# Mutating an antibody Fv against rice ATG8D

The target was autophagy-related protein 8D from Oryza sativa subsp. japonica.

Target (residues unprefixed): MKPRPFKEEFTLEERAKESAAMIASYPDRIPVIVEKFSRSNLPEMEKRKYLVPCNMPVGQFIFILRSRLHLSPGTALFVFVNNTLPQTAQLMGSVYESYKDEGDGFLYLCYSSEKTFG

Starting Fv (heavy chain H:, light chain L:, each numbered sequentially): VH: EVQLVQSGAEVKKPGASVKVSCKASGYTSTYYDIHWVRQAPGQGLEWIGGIFLGSGTTKYRQKFQGRVTMTADTSTSTVYMELSSLRSEDTAVYYCARLPDDDPLIEGHELRDVWGQGTLVTVSS VL: DVQVTQSPSSLSASVGDRVTITCRSSQSSQSFFLPEALSWYLHKPGKAPQLLIYEASKRASGVPDRFSGSGSGTDFTLTISSLQPEDFATYYCMQPYYGLYTFGQGTKVEIK

In silico complex, binder last:
């Protein structure tokens, strides 16, 4: 079962309204959508919608994603924003400010078993 | 094992303040919320507010705004709730708790039903 | 602020009865971004509240399968399929809404 992309499930107006409400209610967090790269054989994420603390390092968030995917230690996981691998020491709040979707206010991350992207 | 252990019972006079502590153990990070909920005699459960340990950010129920202050000491994993200008209707058992939240990032199933033992605060002349 | 109303406020029942408690909210518990977050608690005097149901329908760890939750939006139901002696208690629903949390007024389940 392949879920619809978040941008296809909801209109721009719905997404923008929701992200603004989340940011107003949770000023220390950022709204993040995590989706699988379509060509990857990694499992589909059970939950793909996150409110991530601004002060969380990218590496910590990736560790959480590995855990939620139940990945074996040998399975590769790469997390992309705008086809770029963010540095693991970078804070998620900094990634959000650099790469958030200006139209809807969400940060979109894509995960894959390979360093290549689409 | 995750636990929340609260400070002991308090007896206060009207107009005073009370500060209740809640020490969390068994957590490996500070990326979680602690909430305070009270129950006055013969009444239901009432949420007072909560604090996110990762940032110290607080939210309070409007009726307590201006009388309640929640703080956290992340070095000891201890949360404090201070309620000022006490009235007799503030007599209640005060709980700190982990609640199921609308933030799916941090909660695991086993972490969603953790309550302190309760602290009785009695306000009487 | 969100208003959360339980029905009934109290009920009398016998061991083995099917019990249904409803919870109605003035605001939808589900944003389209976040999952339905409505929870149900059991509370007995002298003890901390015990989580029964989270995310409207998921049972908490160690909760017997006679407890089930259903509903979405503003209307939710807790069902106890066959009441046991240990189930006589007060039940609360709880709804988070943008970081604020509201308990229903409670439903007391008493022995008939």
């Amino acid at each position: 079962m392949k879920p619809r992309p978040f941008k296809e499930e909801f209109t721009l107006e719905e997404r923008a309204k929701e992200s603004a409400a989340m940011i107003a209610s949770y000023p220390d967090r950022i709204p993040v959508i995590v989706e699988k790269f379509s060509r990857s054989n990694l499992p589909e994420m059970e939950k793909r919608k996150y409110l991530v603390p601004c002060n969380m390092p990218v590496g910590q968030f990736i560790f959480i994603l590995r855990s939620r995917l139940h990945l074996s230690p040998g399975t590769a996981l790469f997390v992309f924003v705008n086809n770029t691998l963010p540095q693991t020491a970078q804070l998620m709040g900094s990634v959000y400010e650099s790469y958030k979707d200006e139209g809807d206010g969400f940060l979109y991350l894509c995960y894959s078993s390979e360093k290549t992207f689409g | 094992e995750v636990q929340l252990v609260q400070s002991g019972a308090e007896v206060k006079k009207p107009g005073a303040s009370v500060k209740v502590s809640c020490k969390a153990s068994g957590y490996t990070s500070t990326y979680y919320d602690i909430h305070w909920v009270r129950q006055a005699p013969g009444q239901g459960l009432e949420w007072i507010g909560g604090i996110f340990l990762g940032s110290g950010t607080t939210k309070y129920r409007q009726k307590f705004q201006g009388r309640v202050t929640m703080t956290a000491d992340t070095s000891t994993s201890t949360v404090y709730m201070e309620l000022s200008s006490l009235r007799s209707e503030d007599t209640a058992v005060y709980y700190c708790a982990r609640l199921p939240d609308d933030d799916p990032l941090i909660e695991g199933h086993e972490l969603r039903d953790v309550w302190g033992q309760g602290t009785l605060v009695t306000v009487s002349s | 602020d969100v208003q959360v109303t339980q029905s009934p406020s109290s009920l009398s029942a016998s061991v083995g009865d099917r019990v249904t408690i409803t919870c109605r909210s003035s605001q939808s518990s589900q944003s389209f971004f976040l999952p339905e977050a409505l929870s149900w608690y059991l509370h007995k005097p002298g003890k901390a509240p015990q989580l029964l149901i989270y995310e409207a329908s998921k049972r908490a760890s160690g909760v017997p399968d006679r407890f089930s939750g259903s509903g979405s939006g503003t209307d939710f139901t807790l069902t106890i399929s066959s009441l046991q002696p240990e189930d006589f208690a007060t039940y609360y629903c709880m709804q988070p809404y943008y970081g604020l949390y509201t308990f229903g007024q409670g439903t007391k389940v008493e022995i008939k």

All structures and binding outcomes here were predicted by computation, and none was measured.

## Step 1: H:L105V, L:F33M, L:Y98L

H:L105 in CDR-H3 touched P53, F61 and I64. L:F33 in CDR-L1 filled a pocket including M22, P31, I33, L51 and F106, and L:Y98 in CDR-L3 lay along A21, M22 and S25. Predicted affinity was lower.

Valine shifted toward Y50–V52, methionine missed I33, and leucine kept only S25. Reduced hydrophobic packing may have been responsible, though no mutation was isolated.

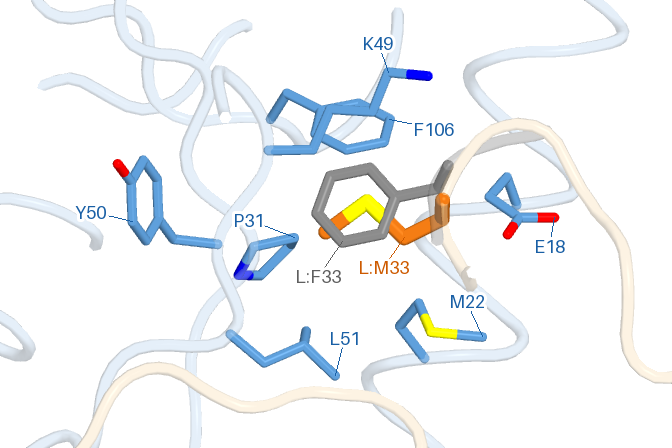
L:F33M among E18, M22, P31, K49, Y50, L51 and F106, with the old side chain gray, the new orange and target residues blue. The close-ups each come from a single predicted structure, whose polar contacts are dashed; a bond that most other predictions lack is treated as absent in the text.

## Step 2: H:P104G, H:G108P

In CDR-H3, H:P104 rested on K47 and hydrogen-bonded through its backbone to R68, while H:G108 had no steady partner. The predicted effect was neutral, and the working design stayed unchanged.

Glycine paired with the L51 backbone, and H:P108 found no lasting contact. A new H:D103–R68 salt bridge may have offset losses such as the L:S31–E18 hydrogen bond.

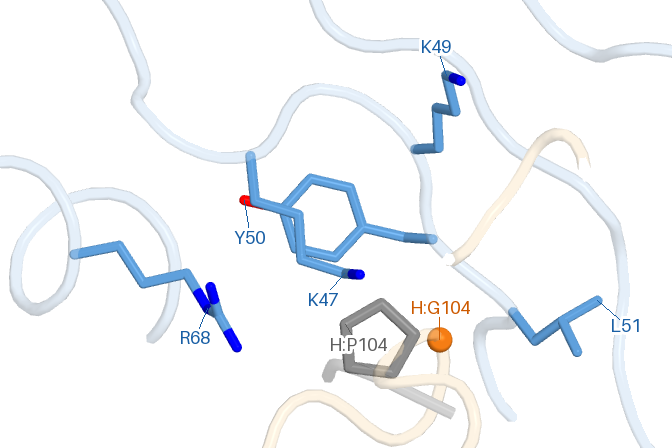
H:P104G with K47, K49, Y50, L51 and R68.

## Step 3: H:I106D, L:P35W, L:K58Q

H:I106 in CDR-H3 grazed P53 and R68, L:P35 in CDR-L1 brushed K47, and L:K58 in CDR-L2 just reached E46. The mutant was less likely to bind, by the model.

Aspartate's backbone bonded to R68, tryptophan leaned on K49, and glutamine had no steady contact. A carboxylate near the nonpolar surface around P53 was one possible cost.

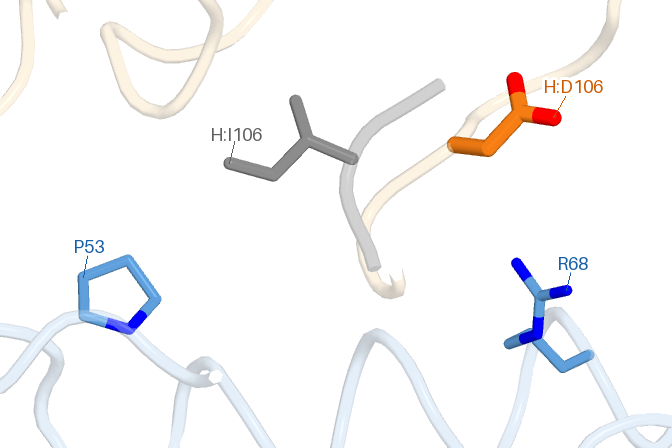
H:I106D beside P53 and R68.

## Step 4: H:I106L

H:I106, only loosely touching P53 and R68, was mutated alone. Predicted affinity was about the same, so leucine was not kept.

It settled against I64, a hydrophobic match that apparently added little.

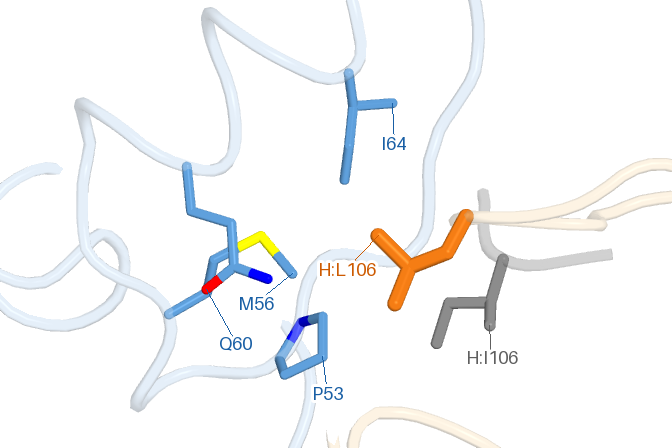
H:I106L with P53, M56, Q60 and I64.

## Step 5: H:K59Q, H:L105Y, L:E55Q

H:K59 in CDR-H2 bonded to the S25 backbone, H:L105 sat against P53, F61 and I64, and L:E55 in CDR-L2 lacked a steady partner. The predicted effect was negative.

H:Q59 lost the hydrogen bond, and tyrosine traded F61 and I64 for M56. Either loss could have mattered, while L:Q55 stayed uninvolved.

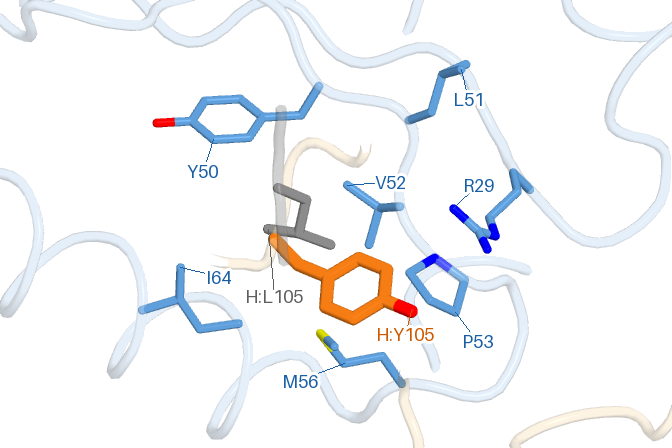
H:L105Y near Y50, L51, V52, P53, M56 and I64.

## Step 6: H:S55M, H:P104F, L:L34V

H:S55 in CDR-H2 hydrogen-bonded to D28, H:P104 met K47 and R68, and L:L34 in CDR-L1 covered M22. The model found binding about equally likely, and nothing was carried forward.

Methionine lay against D28 and C54, and phenylalanine against L51. These contacts may have balanced valine's retreat from M22 and the loss of the H:D33–R29 salt bridge.

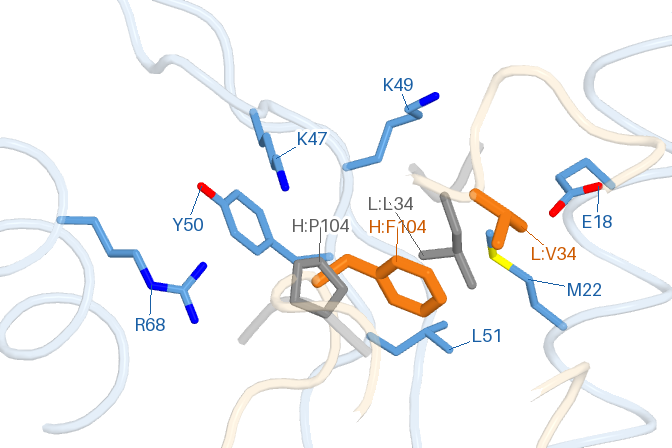
H:P104F and L:L34V with E18, M22, K47, K49, L51 and R68.

## Step 7: H:Y31F, H:F52L, H:L105G

H:Y31 in CDR-H1 touched P53, M56 and Q60 and bonded to the N55 backbone. H:F52 in CDR-H2 covered R29 and P53, and H:L105 met P53, F61 and I64. Predicted affinity was probably lower.

H:F31 extended to P57, but H:L52 only skimmed D28 and R29, and glycine retained just the backbone bond to R68. Removing bulk around P53 was a plausible penalty.

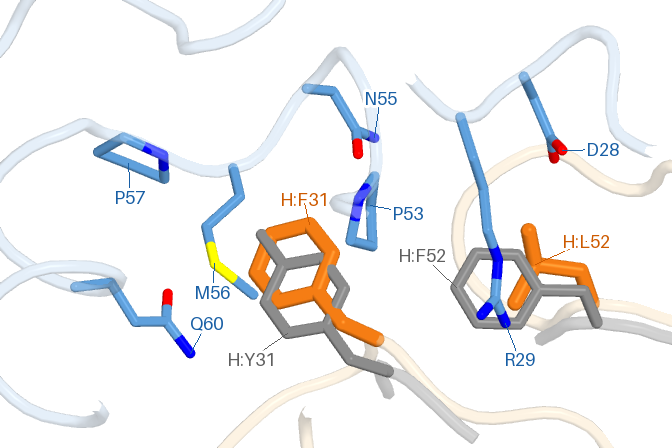
H:Y31F and H:F52L with D28, R29, P53, N55, M56, P57 and Q60.

## Step 8: H:D33E, H:D102I, L:F33I

H:D33 in CDR-H1 paired with R29, H:D102 in CDR-H3 bonded to Y26, and L:F33 occupied its pocket. By the model, this variant was probably less likely to bind.

Glutamate approached the like-charged D28, H:I102 rested on Y26 and R29, and L:I33 kept only E18 and F106. Both repulsion and an underfilled pocket could have contributed.

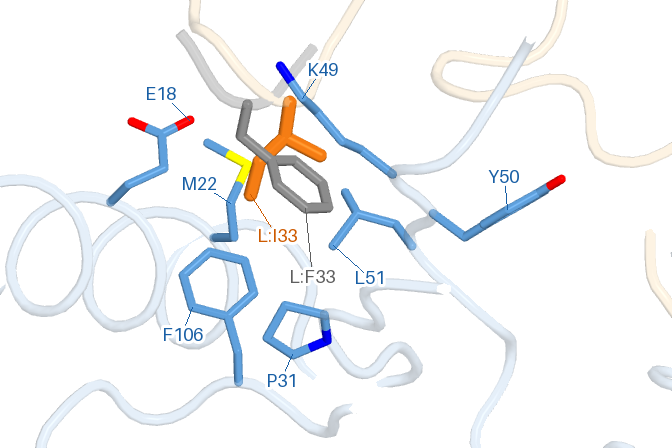
L:F33I among E18, M22, P31, K49, Y50, L51 and F106.

## Step 9: H:G108P, L:F32I

H:G108 made no steady contact. L:F32 in CDR-L1 nestled among F6, F10, E14, R15 and E18, its backbone bonded to K49. Predicted affinity was higher, and both mutations entered the working design.

Isoleucine kept the same partners and proline merely brushed R68, so the contacts did not explain the gain. A stiffer CDR-H3 or a better fit in CDR-L1 was possible.

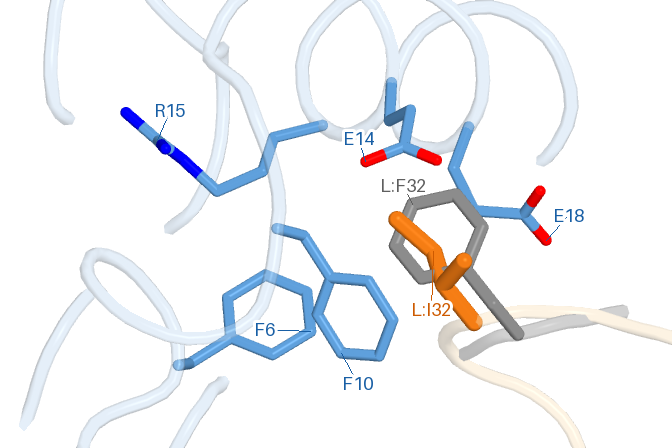
L:F32I with F6, F10, E14, R15 and E18.

## Step 10: H:I106W

In the new working design, H:I106 bonded to R68 through its backbone. Tryptophan left predicted affinity essentially unchanged and was set aside.

Its ring reached I64, but the R68 bond disappeared and H:D103 switched from K47 to R29, perhaps an even exchange.

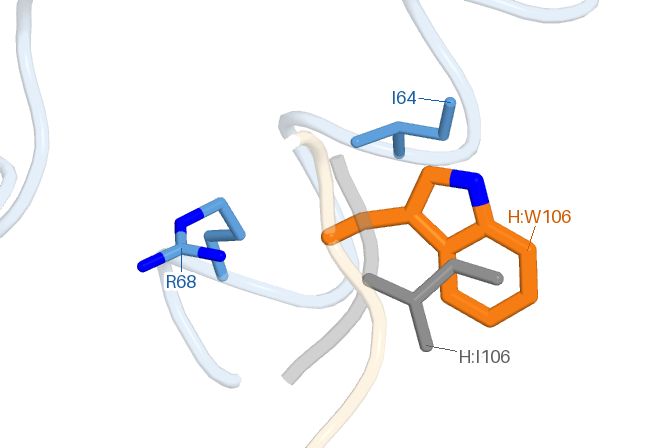
H:I106W beside I64 and R68.

## Step 11: H:D103R, H:P104Q

H:D103 formed a salt bridge with K47 and lay along Y50 and L51, while H:P104 skimmed K47 and R68. The predicted effect was neutral, and neither mutation was retained.

Arginine hardly reached Y26 and L51, and glutamine only grazed R29. Tolerance of a charge reversal suggested that this stretch of CDR-H3 contributed little.

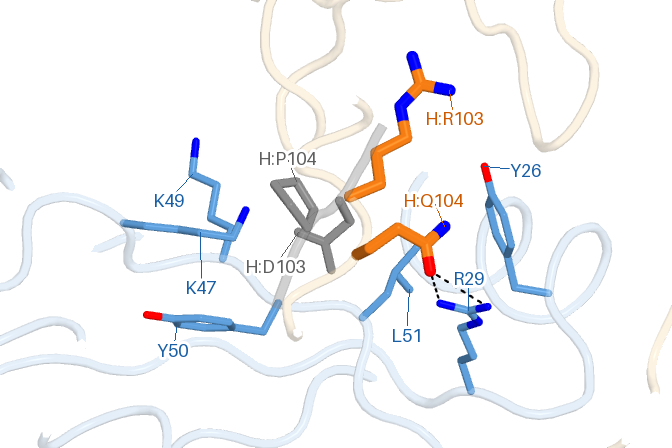
H:D103R and H:P104Q with Y26, R29, K47, Y50 and L51.

## Step 12: H:Y31F, H:P104G, L:L34F

H:Y31 contacted P53, N55 and M56, H:P104 lay loosely by K47 and R68, and L:L34 touched M22. The model made binding less likely.

H:F31 added P57 and Q60, glycine bonded to R68, and L:F34 spread onto Y26 and L51. The H:D102–Y26 and H:D103–K47 links vanished, so the larger light-chain residue may have crowded CDR-H3.

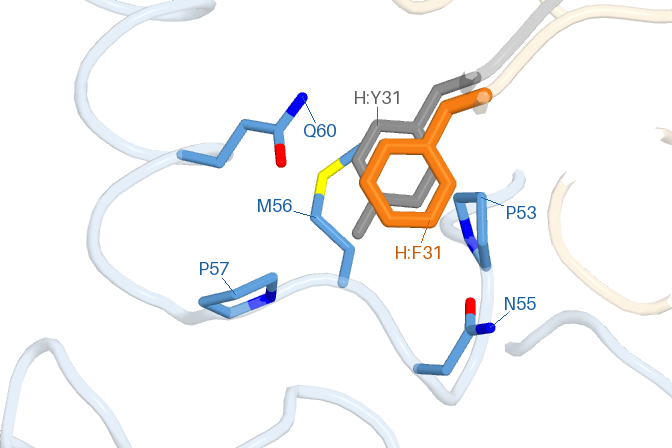
H:Y31F with P53, N55, M56, P57 and Q60.

## Step 13: L:S31N

L:S31 in CDR-L1 hydrogen-bonded to E18 on a target helix. This lone mutation had a negative predicted effect.

Asparagine touched E18 without the bond, and heavy-chain contacts shifted too. Serine's short hydroxyl side chain probably suited the spacing to that carboxylate better.

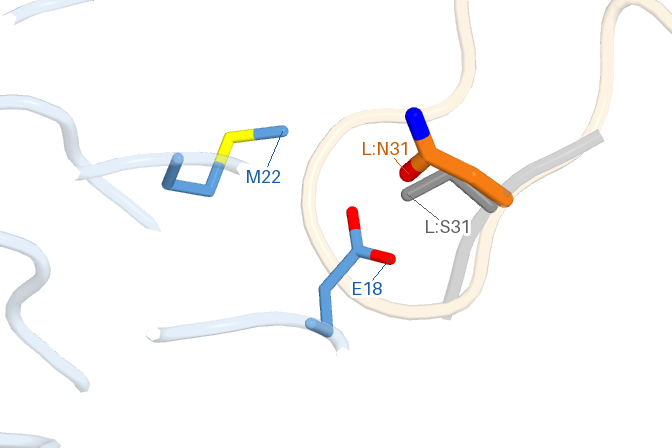
L:S31N beside E18 and M22.

## Step 14: H:T57N

H:T57 in CDR-H2 hydrogen-bonded to D28. Predicted affinity held about level, and threonine stayed.

Asparagine lay against D28 without bonding, while L:Y98 gained a bond to E18. The original bond appeared either dispensable or compensated.

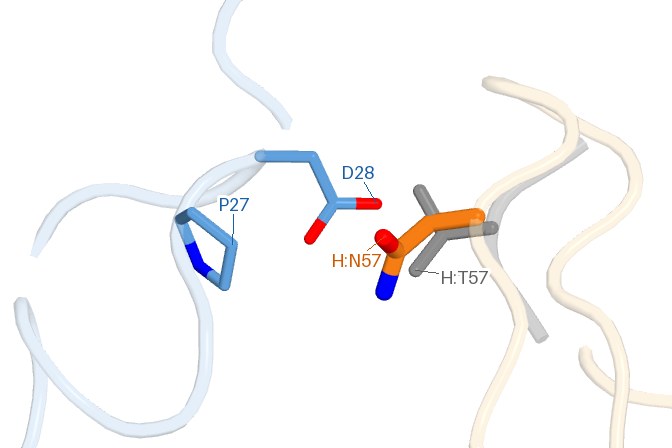
H:T57N beside P27 and D28.

## Step 15: H:Y31F, H:I106L, H:E107M

H:Y31 met P53, N55 and M56, the H:I106 backbone bonded to R68, and neighboring H:E107 brushed that arginine. The predicted effect was positive, and the working design took all three mutations.

Phenylalanine gave up the N55 hydrogen bond but added P57 and Q60, leucine reached I64, and methionine stayed loosely by R68. Broader nonpolar contact may have helped. No single mutation earned the credit, since H:I106L had been neutral alone and H:Y31F had appeared in unfavorable combinations.

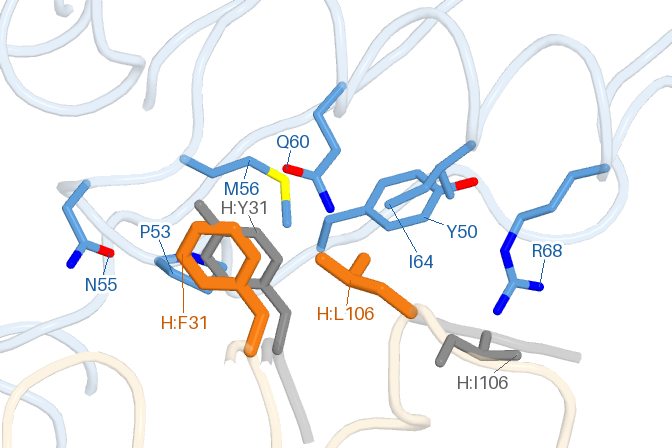
H:Y31F and H:I106L with P53, N55, M56, Q60, I64 and R68.

## Step 16: H:F31M, H:T57R, L:I32E

H:F31 covered the patch around P53 and M56, H:T57 bonded to D28, and L:I32 occupied the site beside F6 and F10. Predicted affinity was far lower.

The Fv adopted a different pose, with arginine salt-bridged to E46, methionine grazing it, and glutamate without a steady partner. An acid would likely suit the old site poorly, given its aromatic rings and the nearby E14 and E18, though the other mutations may have shared the blame.

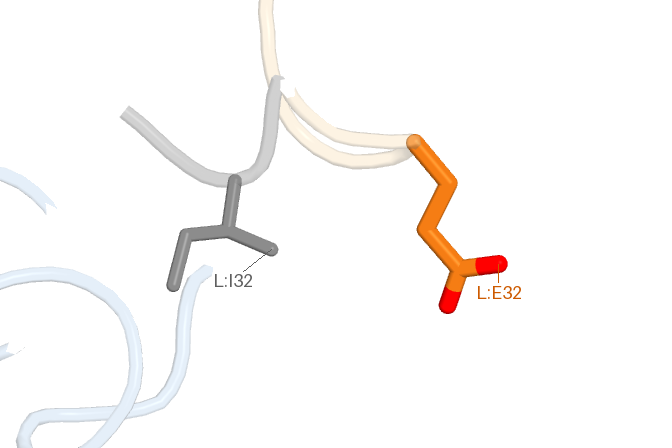
L:I32E with the old binder laid onto the new pose and no target residue close enough to draw.

## Step 17: H:G54H, H:L106W, L:G99Y

H:G54 in CDR-H2 and L:G99 in CDR-L3 made backbone bonds to N55 and Y26 respectively, and H:L106 touched I64. Binding was less likely, by the model.

Tryptophan spread over Y50, P53, M56 and I64, and tyrosine bonded to D28 and R29, but histidine barely reached N55. Both glycine backbone bonds were lost, as was H:S55–D28. Bulk at the glycine positions may have disturbed closely fitting loops.

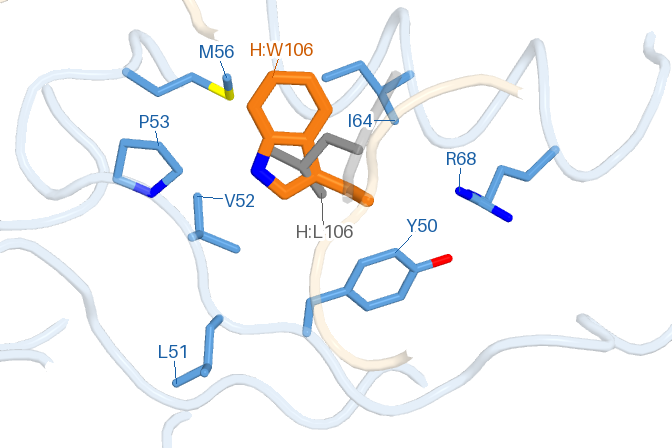
H:L106W among Y50, P53, M56, I64 and R68.

## Step 18: H:D33Q

H:D33 in CDR-H1 formed a salt bridge with R29. Predicted affinity was slightly higher, and glutamine joined the working design.

It only grazed R29, so the contacts offered no clear explanation. A neutral residue might have been easier to accommodate near D28, which the glutamate in step 8 had approached.

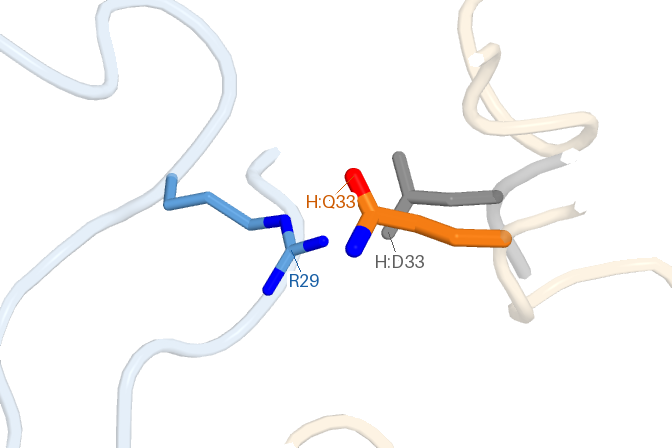
H:D33Q beside R29.

## The resulting design and what the target favored

The best design came from step 18 and carried H:Y31F, H:D33Q, H:I106L, H:E107M, H:G108P and L:F32I. Its predicted affinity was far higher than at the start, and its interface was modelled with confidence.

Final Fv: VH: EVQLVQSGAEVKKPGASVKVSCKASGYTSTFYQIHWVRQAPGQGLEWIGGIFLGSGTTKYRQKFQGRVTMTADTSTSTVYMELSSLRSEDTAVYYCARLPDDDPLLMPHELRDVWGQGTLVTVSS VL: DVQVTQSPSSLSASVGDRVTITCRSSQSSQSIFLPEALSWYLHKPGKAPQLLIYEASKRASGVPDRFSGSGSGTDFTLTISSLQPEDFATYYCMQPYYGLYTFGQGTKVEIK

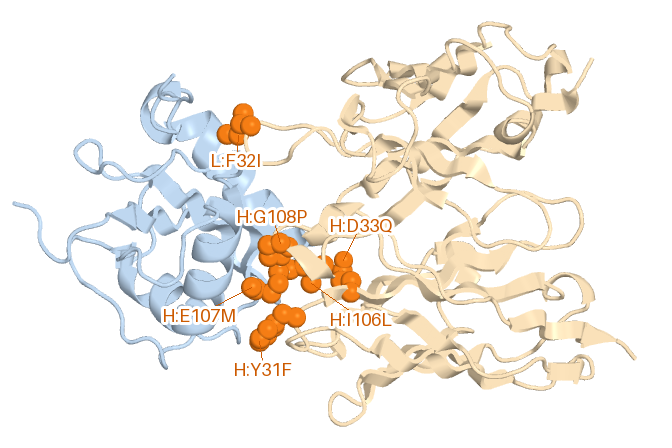
The final complex, with the target pale blue, the binder pale orange and side chains that differ from the start as orange spheres.

On the light chain, the predictions favored a CDR-L1 anchor: a small hydrogen-bonding residue at L:31 for E18, a hydrophobe at L:32 beside F6 and F10, and an aromatic ring at L:33 in the pocket around I33 and L51. L:L34 and L:Y98 covered M22 alongside.

On the heavy chain, they favored nonpolar coverage around P53 by H:F31, H:F52 and H:L105, and slightly preferred glutamine to aspartate at H:33. H:M107 and H:P108 ended against S67. H:S55 and H:T57 bonded to D28 but, like H:103, H:104 and H:106, tolerated some replacements.

The predictions argued against asparagine at L:31 and, from combined mutations only, against an acid at L:32 or H:106, removal of the L:33 ring, replacement of H:L105, and bulk at H:G54 or L:G99. Extra contacts did not reliably raise predicted affinity, especially when they displaced existing ones.